Engineer: The target is an FCP1 homology domain-containing protein from a viral metagenome: MEIRVDIDGTLCDYMDWDDAGEPVLESVFPRADVIDRVNELFDEGETIVIWTARVEGERAATEQQLRSFGVHYDRLEMGKPVFDLMIDDRARHPKDWLCGTAYGRPW

The starting binder is a nanobody: QVKLEESGGGLVQAGGSLRLSCAASGSTDSIYSMGWFRQAPGKEREFVADITVKRDTTYYADSVKGRFTIYRDNYKNTVYLQMNSLKPEDTAVYYCNAHVRGAIEPYWGQGTQVTVSS

Predicted complex (target, then binder):
Amino acid sequence: MEIRVDIDGTLCDYMDWDDAGEPVLESVFPRADVIDRVNELFDEGETIVIWTARVEGERAATEQQLRSFGVHYDRLEMGKPVFDLMIDDRARHPKDWLCGTAYGRPW
Amino acid sequence: QVKLEESGGGLVQAGGSLRLSCAASGSTDSIYSMGWFRQAPGKEREFVADITVKRDTTYYADSVKGRFTIYRDNYKNTVYLQMNSLKPEDTAVYYCNAHVRGAIEPYWGQGTQVTVSS
């Protein structure tokens, strides 16, 4: 099965934000609970695709960061469209997914 | 709870080869990947290679692809890094790491020096 996983706000988050509402990049921290669950799915043989709004020019730095966090995946796809809200039967918020309250399948 | 011991570092001429070893001991049952990072003087620590425990899936930094090979020995919880066609740019302290389920941060070894002379 192909499972798509976001980076910012999902696999990692930020401790600090500037006056313009942008994250202070050096305040980044990995979300170990999300990473552990993604890696379990990877180990079970699922196809993990990291899908991020980060732009193609950030690919090398993004790969380095994912490696330092210990995230395992099959592909990294850059340039996910930015949106405010997604309503989709195949989408799960990480909080709901980890707590087992997500509709349908456990991923 | 997990201890990592690196070995195999040293001085080698450009074009030469070295094999690094990292043995994990302690509470090793929850290790899901082991890998190598390196840090040259005055530079940030950078990813080199990683291998997953269950599937043996490997990842390499672009700078080492085709020259370095990571592999493991299941019985000893030991990971190896075969480094061929070494360049002066490969000179660094090489650190082993292990990612463990439920741990906030990976475990790190003490590091082993690799020096590649011209």
């Amino acid at each position: 099965m192909e499972i798509r996983v976001d980076i910012d706000g999902t696999l990692c988050d930020y401790m600090d934000w500037d006056d313009a509402g942008e994250p202070v990049l050096e305040s980044v921290f990995p979300r170990a609970d999300v990473i552990d669950r993604v890696n379990e799915l990877f180990d079970e043989g699922e196809t993990i695709v990291i899908w991020t709004a980060r732009v193609e020019g950030e690919r090398a730095a993004t790969e380095q960061q994912l490696r330092s966090f210990g995230v395992h995946y099959d592909r990294l796809e850059m340039g996910k469209p930015v949106f405010d809200l997604m309503i989709d039967d195949r989408a799960r918020h990480p909080k709901d997914w980890l707590c087992g309250t997500a509709y349908g399948r456990p991923w | 709870q997990v201890k990592l011991e690196e070995s195999g570092g040293g001085l080698v001429q450009a074009g030469g080869s070295l094999r690094l070893s990292c043995a994990a001991s302690g509470s090793t049952d929850s290790i899901y990947s082991m890998g190598w990072f390196r840090q040259a003087p005055g530079k940030e620590r950078e990813f080199v290679a990683d291998i997953t425990v269950k599937r043996d899936t490997t990842y390499y930094a672009d700078s080492v692809k085709g020259r370095f090979t990571i592999y493991r020995d299941n019985y000893k919880n030991t990971v190896y890094l075969q480094m061929n066609s070494l360049k002066p740019e490969d000179t660094a302290v090489y650190y082993c790491n292990a990612h463990v389920r439920g741990a906030i941060e990976p475990y790190w070894g003490q590091g082993t020096q690799v020096t590649v002379s011209s």

Where does it sit?

Analyst: It covers a largely helical surface. The target offers an acidic stretch of D36, E40 and D43, with N39 and F42 alongside, and a neighboring patch running from R67 to Y73. All three binder CDRs take part, as do framework residues F37 and F47. Numbering is sequential along each chain, with no antibody scheme. Every structure and outcome here is computed, and none is measured.

Engineer: The starting design is our reference. Binder T52 in CDR2 rests against target H72, and R101 in CDR3 forms a salt bridge with target D43. Does T52->N/R101->S enhance affinity?

Analyst: No, predicted affinity is greatly diminished, and no reliable pose emerges. Losing the charge pair or threonine's compact fit could be responsible.

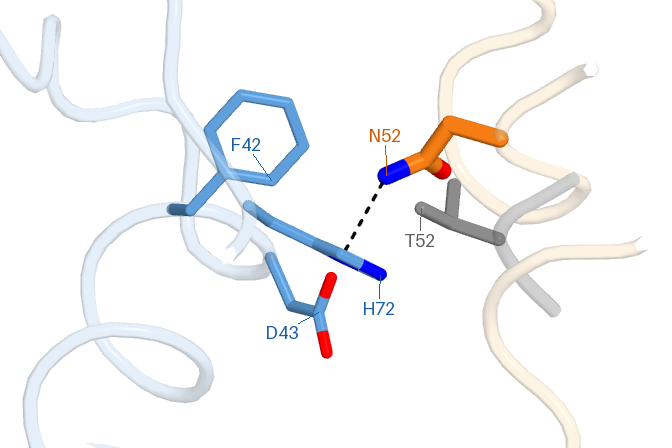
T52->N near target F42, D43 and H72, with the old side chain gray, the new one orange and target residues blue. Dashes in these pictures mark polar contacts in a single prediction; some don't hold up in repeat predictions, and the text doesn't count them.

Engineer: Binder I104 in CDR3 only grazes target A32. Any benefit from R101->E/I104->L, which also changes the D43 partner?

Analyst: None. It's a large predicted liability, with no dependable placement. Glutamate facing an acidic helix plausibly brings repulsion, though the leucine could contribute.

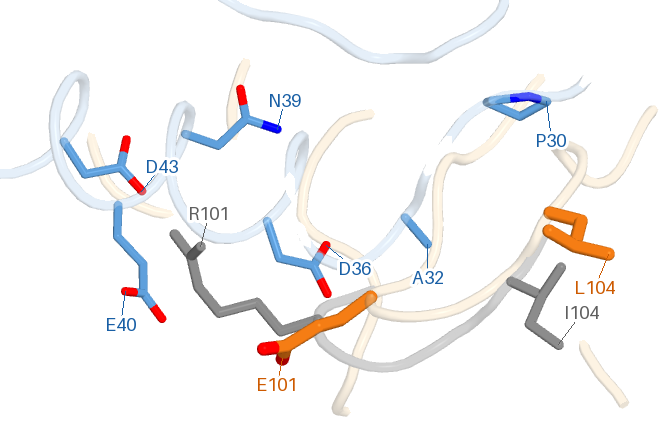
R101->E/I104->L near target A32, D36, E40 and D43.

Engineer: What is the expected outcome of T52->Q/R101->H, at the H72 and D43 contacts?

Analyst: Likely much impaired relative to the reference, with the pose unresolved. Glutamine is longer than threonine, and histidine is shorter than arginine and mostly uncharged, so either may fit poorly.

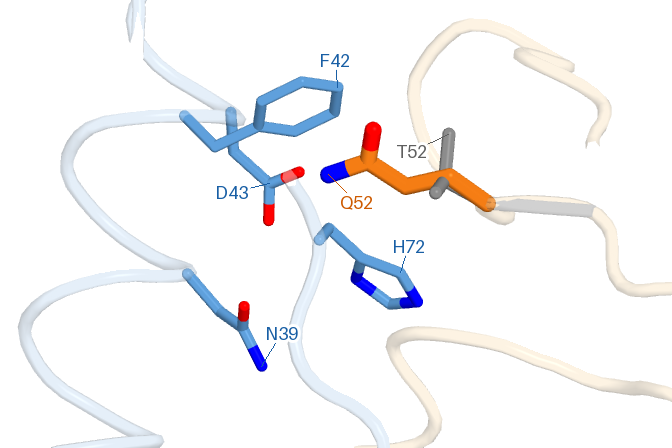
T52->Q overlaid on the reference pose, near target F42, D43 and H72.

Engineer: Binder Y59 in CDR2 lies against target R67 and H72 and hydrogen-bonds to the Y73 backbone. The backbone of G102 in CDR3 bonds to target D36. Verdict on Y59->R/G102->V?

Analyst: Strongly detrimental in the prediction, with no trustworthy pose. Arginine would put positive charge beside R67, and valine may restrict a backbone shape that glycine allows.

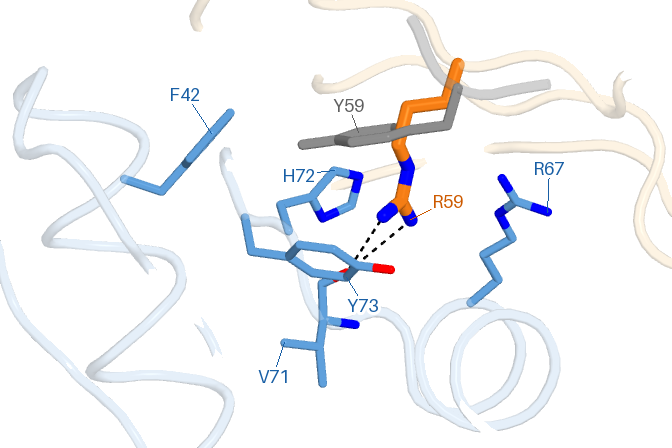
Y59->R near target F42, R67, H72 and Y73.

Engineer: Binder R55 in CDR2 contacts target F42 and D43, with a hydrogen bond to the F42 backbone. T52 touches H72. Is affinity enhanced by T52->S/R55->K?

Analyst: No, it is predicted to fall sharply, and the binder has no clear placement. Both edits are conservative, but serine lacks threonine's methyl group and lysine lacks arginine's flat hydrogen-bonding head. Either detail may matter.

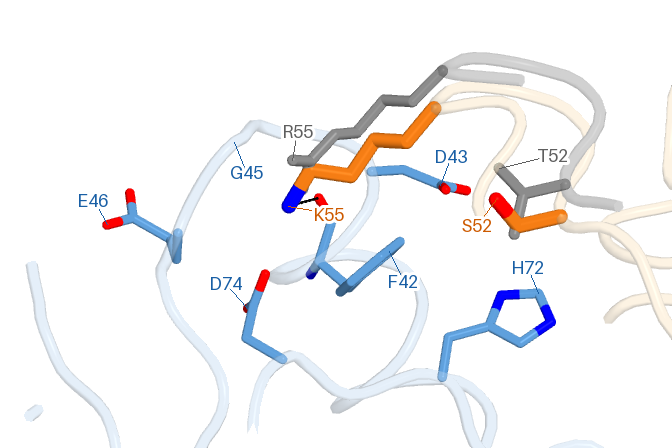
T52->S/R55->K near target F42, D43 and H72.

Engineer: Binder T57 in CDR2 leans on target F42, while A103 in CDR3 just brushes A32. Does T57->S/A103->T bring any benefit?

Analyst: None. It's a predicted liability, though a milder one. S57 still meets F42, T103 remains peripheral, and R101 gains a salt bridge with target E40. These contacts don't explain the decline.

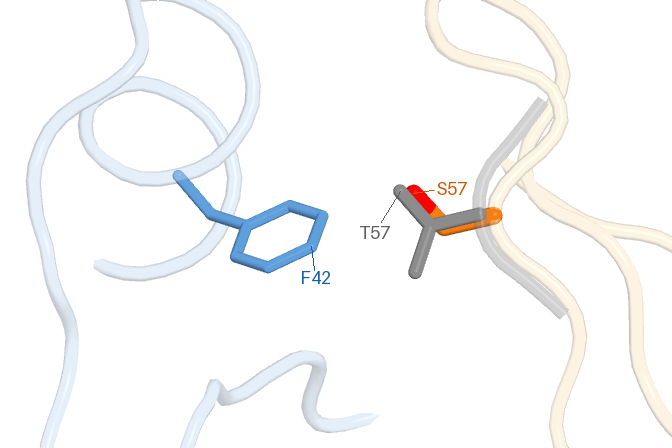
T57->S beside target F42.

Engineer: Binder Y32 in CDR1 touches target N39 and H72 and hydrogen-bonds to N39. Y59 meets R67, H72 and the Y73 backbone. What do you expect from Y32->W/Y59->F?

Analyst: Likely improved, so this becomes the reference. W32 spreads across target D36, N39 and E40. F59 gives up the Y73 bond but keeps R67 and H72 and adds F42. Meanwhile R101 pairs with E40, and R55 stops packing against F42. Broader ring contact may outweigh the lost hydrogen bonds, but neither edit can take sole credit.

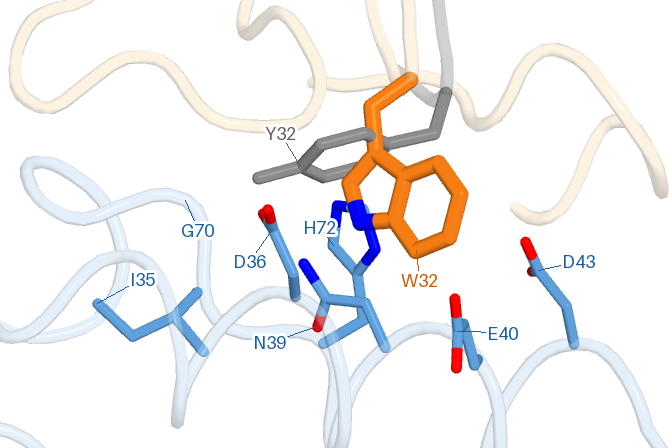
Y32->W near target D36, N39, E40 and H72.

Engineer: Binder R55 still bonds to the F42 backbone and touches D43, and F59 sits among F42, R67 and H72. Your verdict on R55->Y/F59->W?

Analyst: Heavily detrimental, as modelled, with no settled pose. Tyrosine removes a positive charge near D43, and tryptophan may be too wide for the space phenylalanine fills.

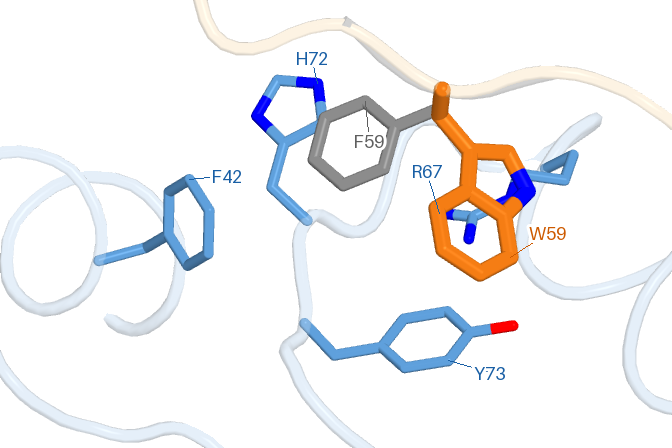
F59->W overlaid on the reference pose, near target F42, R67, H72 and Y73.

Engineer: Binder R101 now pairs with target E40, and A103 hardly reaches A32. Does R101->Y/A103->I raise affinity?

Analyst: No, the expected affinity is far lower, and the pose is uncertain. Trading a charge for hydrophobic bulk probably suits this acidic surface poorly.

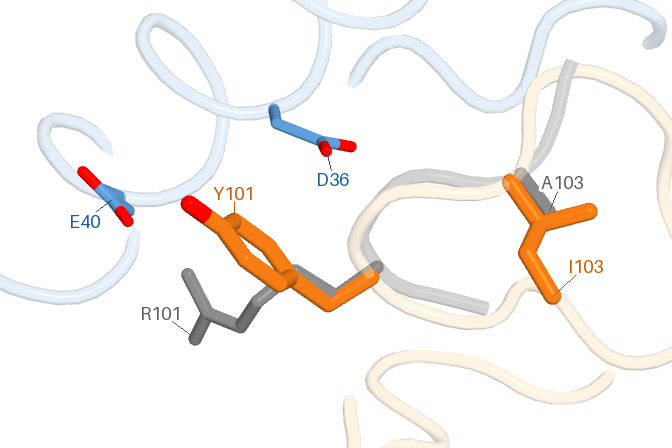
R101->Y/A103->I overlaid on the reference pose, near target D36 and E40.

Engineer: Binder W32 covers D36, N39 and E40, while F59 contacts F42, R67 and H72. Anything to gain from W32->L/F59->Y?

Analyst: No, it's a major predicted liability. L32 only skims target D43. Y59 recovers the Y73 bond but packs only against R67. R55 regains F42 and pairs with target D74, while binder H99 loses contact with F69. Since Y59 is the starting residue, leucine's poor coverage of the helix is the likelier main cost.

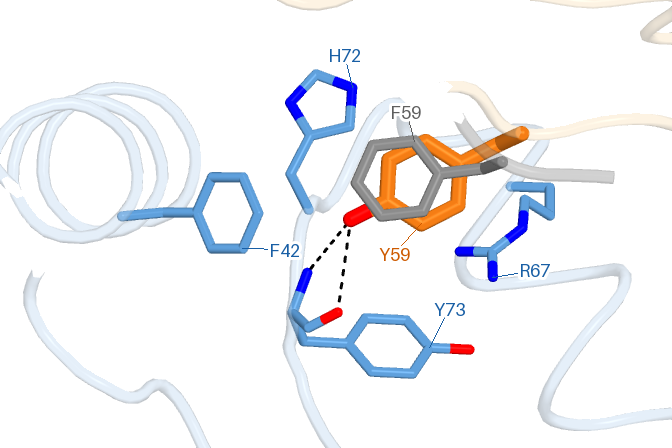
F59->Y near target F42, R67, H72 and Y73.

Engineer: Again W32 lies over D36, N39 and E40, and binder I104 lightly touches target P30 and A32. How should W32->R/I104->V fare?

Analyst: Likely better than the reference, which it replaces. R32 forms salt bridges with D36 and D43 and still rests on N39. V104 stays at the margin. Charge complementarity is a plausible explanation, although the valine's share isn't isolated.

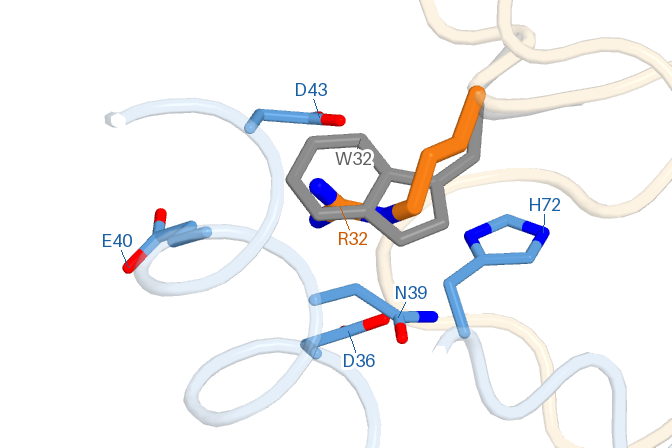
W32->R near target D36, N39, E40 and D43.

Engineer: Binder R32 bridges D36 and D43, and R55 holds the F42 backbone beside D43. Verdict on R32->S/R55->P?

Analyst: The prediction is severely detrimental, with no credible pose. Both arginines leave the acidic stretch, and proline may also distort CDR2.

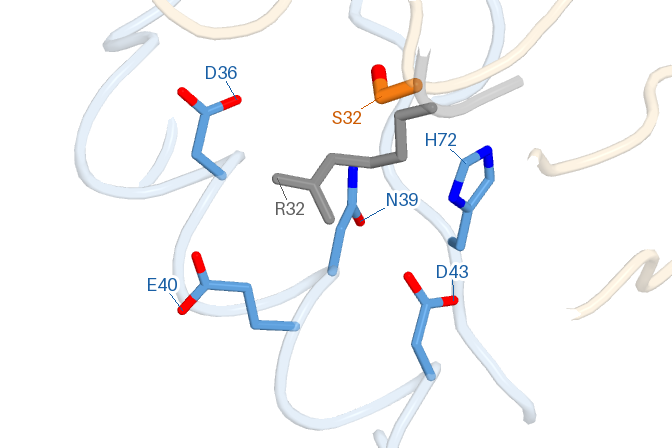
R32->S near target D36, N39, E40 and D43.

Engineer: With the same arginines and their contacts around D36, F42 and D43, does R32->Q/R55->Q enhance affinity?

Analyst: No, computed affinity drops steeply. Q32 scarcely reaches D36 and N39, and Q55 bonds to the backbone of D43 instead of F42. Glutamine is polar, but seems to lack the reach and charge these contacts use.

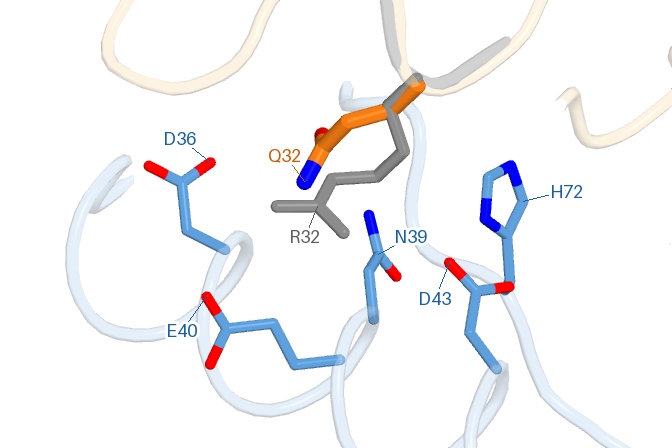
R32->Q near target D36, N39, E40 and D43.

Engineer: Binder F59 nestles against F42, R67 and H72, and V104 grazes P30 and A32. Any benefit from F59->V/V104->L?

Analyst: None. It's a large predicted liability, without a convincing pose. Valine is probably too short to span what the ring covers, though L104 may add to the cost.

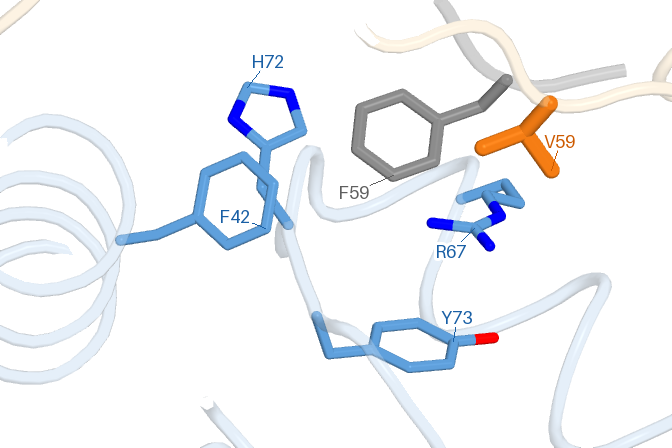
F59->V near target F42, R67, H72 and Y73.

Engineer: Binder R32 pairs with D36 and D43, and H99 in CDR3 lies on target F69 and G70. What is the outlook for R32->W/H99->F?

Analyst: Likely improved, and it becomes the reference. W32 again covers D36, N39 and E40, now with a hydrogen bond to D36. F99 keeps F69 and G70 and adds S68. The gain comes despite binder D62 approaching the like-charged target E63. Because the earlier move away from tryptophan accompanied a gain, F99's wider packing is a plausible source, though it isn't tested alone.

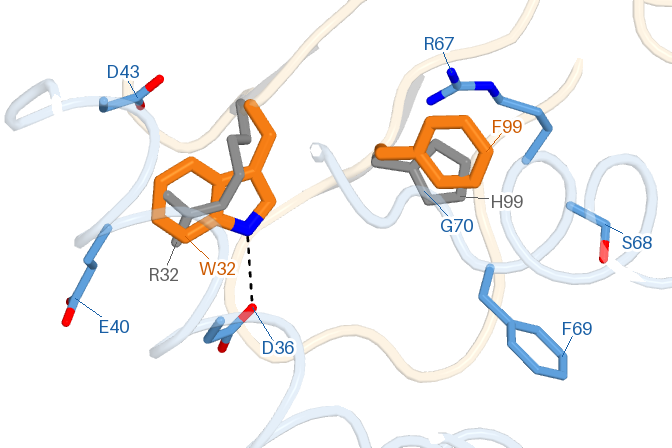
R32->W/H99->F near target D36, E40, S68, F69 and G70.

Engineer: Binder F99 covers S68, F69 and G70, and the G102 backbone bonds to D36. Verdict on F99->W/G102->N?

Analyst: Predicted to be very detrimental. Both new residues keep those contacts and R55 regains F42, but W32 loses its bond to D36. That hardly explains so large a drop. Crowding or loop strain is possible.

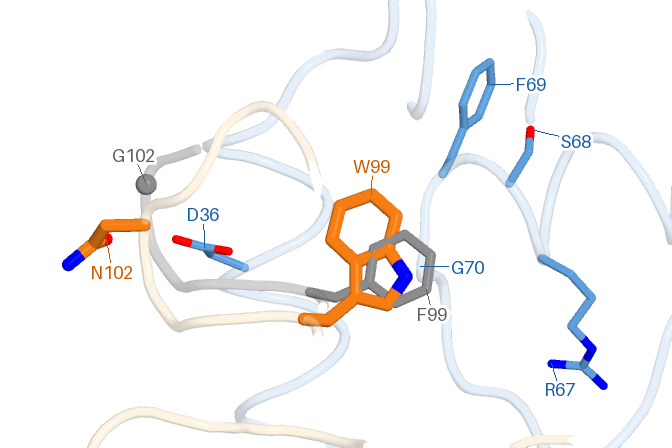
F99->W/G102->N near target D36, S68, F69 and G70.

Engineer: Binder W32 lies along the acidic helix, bonded to D36, and its neighbor S33 hydrogen-bonds to target H72. Is affinity higher with W32->N/S33->Q?

Analyst: No, it's predicted to be much lower. N32 makes only glancing contact with N39 and H72. Q33 keeps the H72 bond and reaches G70, while binder D50 trades its H72 bond for a salt bridge with R67. The new contacts apparently cannot replace the ring's coverage.

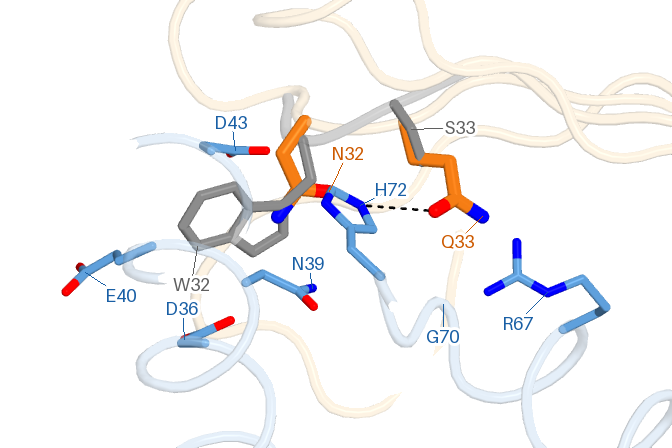
W32->N/S33->Q near target D36, N39, G70 and H72.

Engineer: Binder T52 still rests on H72, while R101 now only brushes D36. Does T52->V/R101->Y offer a benefit?

Analyst: None. The predicted penalty is large, and no firm pose emerges. Valine keeps threonine's shape without its hydroxyl, and R101's charge might help even without a salt bridge. The contacts can't tell us which matters.

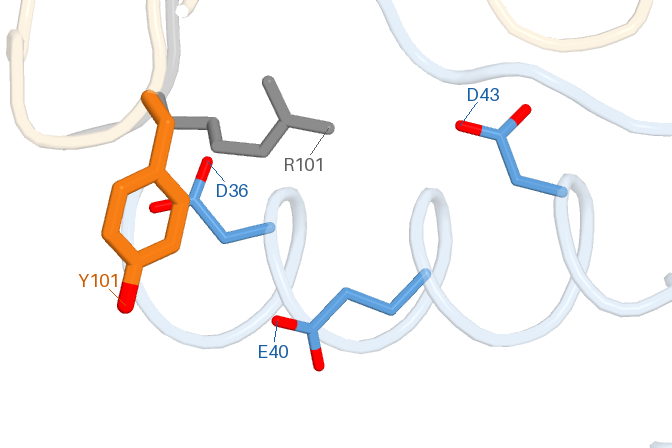
R101->Y overlaid on the reference pose, near target D36, E40 and D43.

Engineer: Binder F59 meets F42, R67 and H72, and F99 meets S68, F69 and G70. What is expected of F59->L/F99->L?

Analyst: Likely far worse than the reference, and the binder shifts. L59 moves to target G70, V71 and H72, and L99 to D36. Binder F47 and D50 find new packing, but the W32 bond to D36, the S33 bond to H72 and the F37 contact with S68 disappear. Flat rings may hold the binder in register better than leucines do.

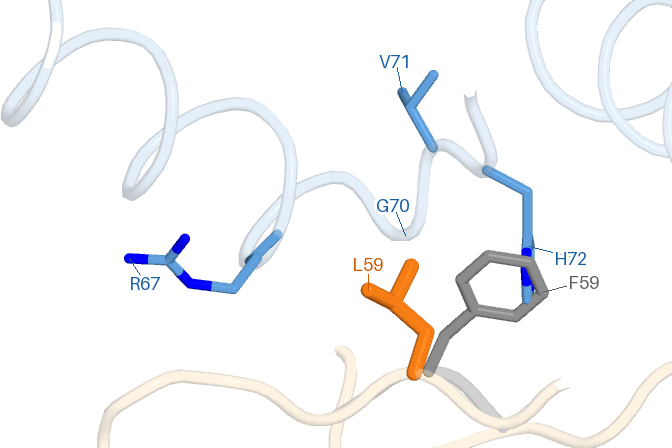
F59->L near target R67, G70, V71 and H72, with the old binder overlaid on the new pose.

Engineer: Which design is best overall?

Analyst: The one carrying Y32->W/Y59->F/H99->F/I104->V. It is predicted to bind far better than the start, with a confidently modelled interface: QVKLEESGGGLVQAGGSLRLSCAASGSTDSIWSMGWFRQAPGKEREFVADITVKRDTTFYADSVKGRFTIYRDNYKNTVYLQMNSLKPEDTAVYYCNAFVRGAVEPYWGQGTQVTVSS

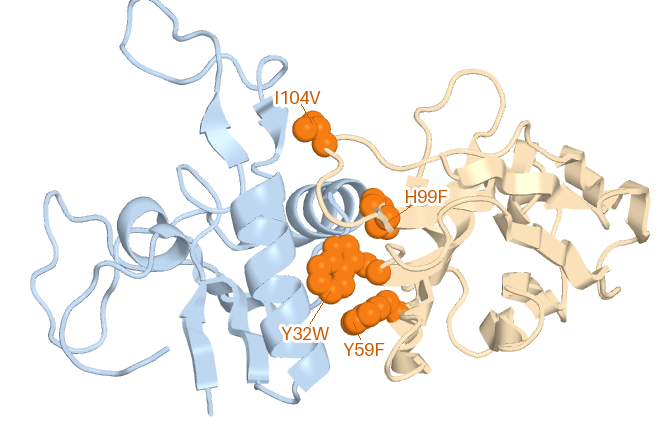
The final complex, with the target pale blue, the binder pale orange and side chains that differ from the start as orange spheres.

Engineer: So what does this target want from a binder?

Analyst: The predictions favor a large side chain at binder position 32, either tryptophan covering target D36, N39 and E40 or arginine pairing with D36 and D43. They favor phenylalanine at 59, against F42, R67 and H72, and at 99, over S68 to G70. At the edge, valine at 104 rests on target P30.

They also favor keeping the binder's supporting residues: S33, D50 and T52 around target H72, K54, R55 and T57 by F42 and D43, and framework F37 and F47 by S68 and R67. In CDR3, keep positive R101 near the acidic helix and flexible G102 at D36.

Avoid leucine or small polar residues at 32, tryptophan or aliphatic residues at 59 and 99, and losing the arginines at 55 and 101. Every variant pairs its edits, so these preferences for individual positions remain inferences.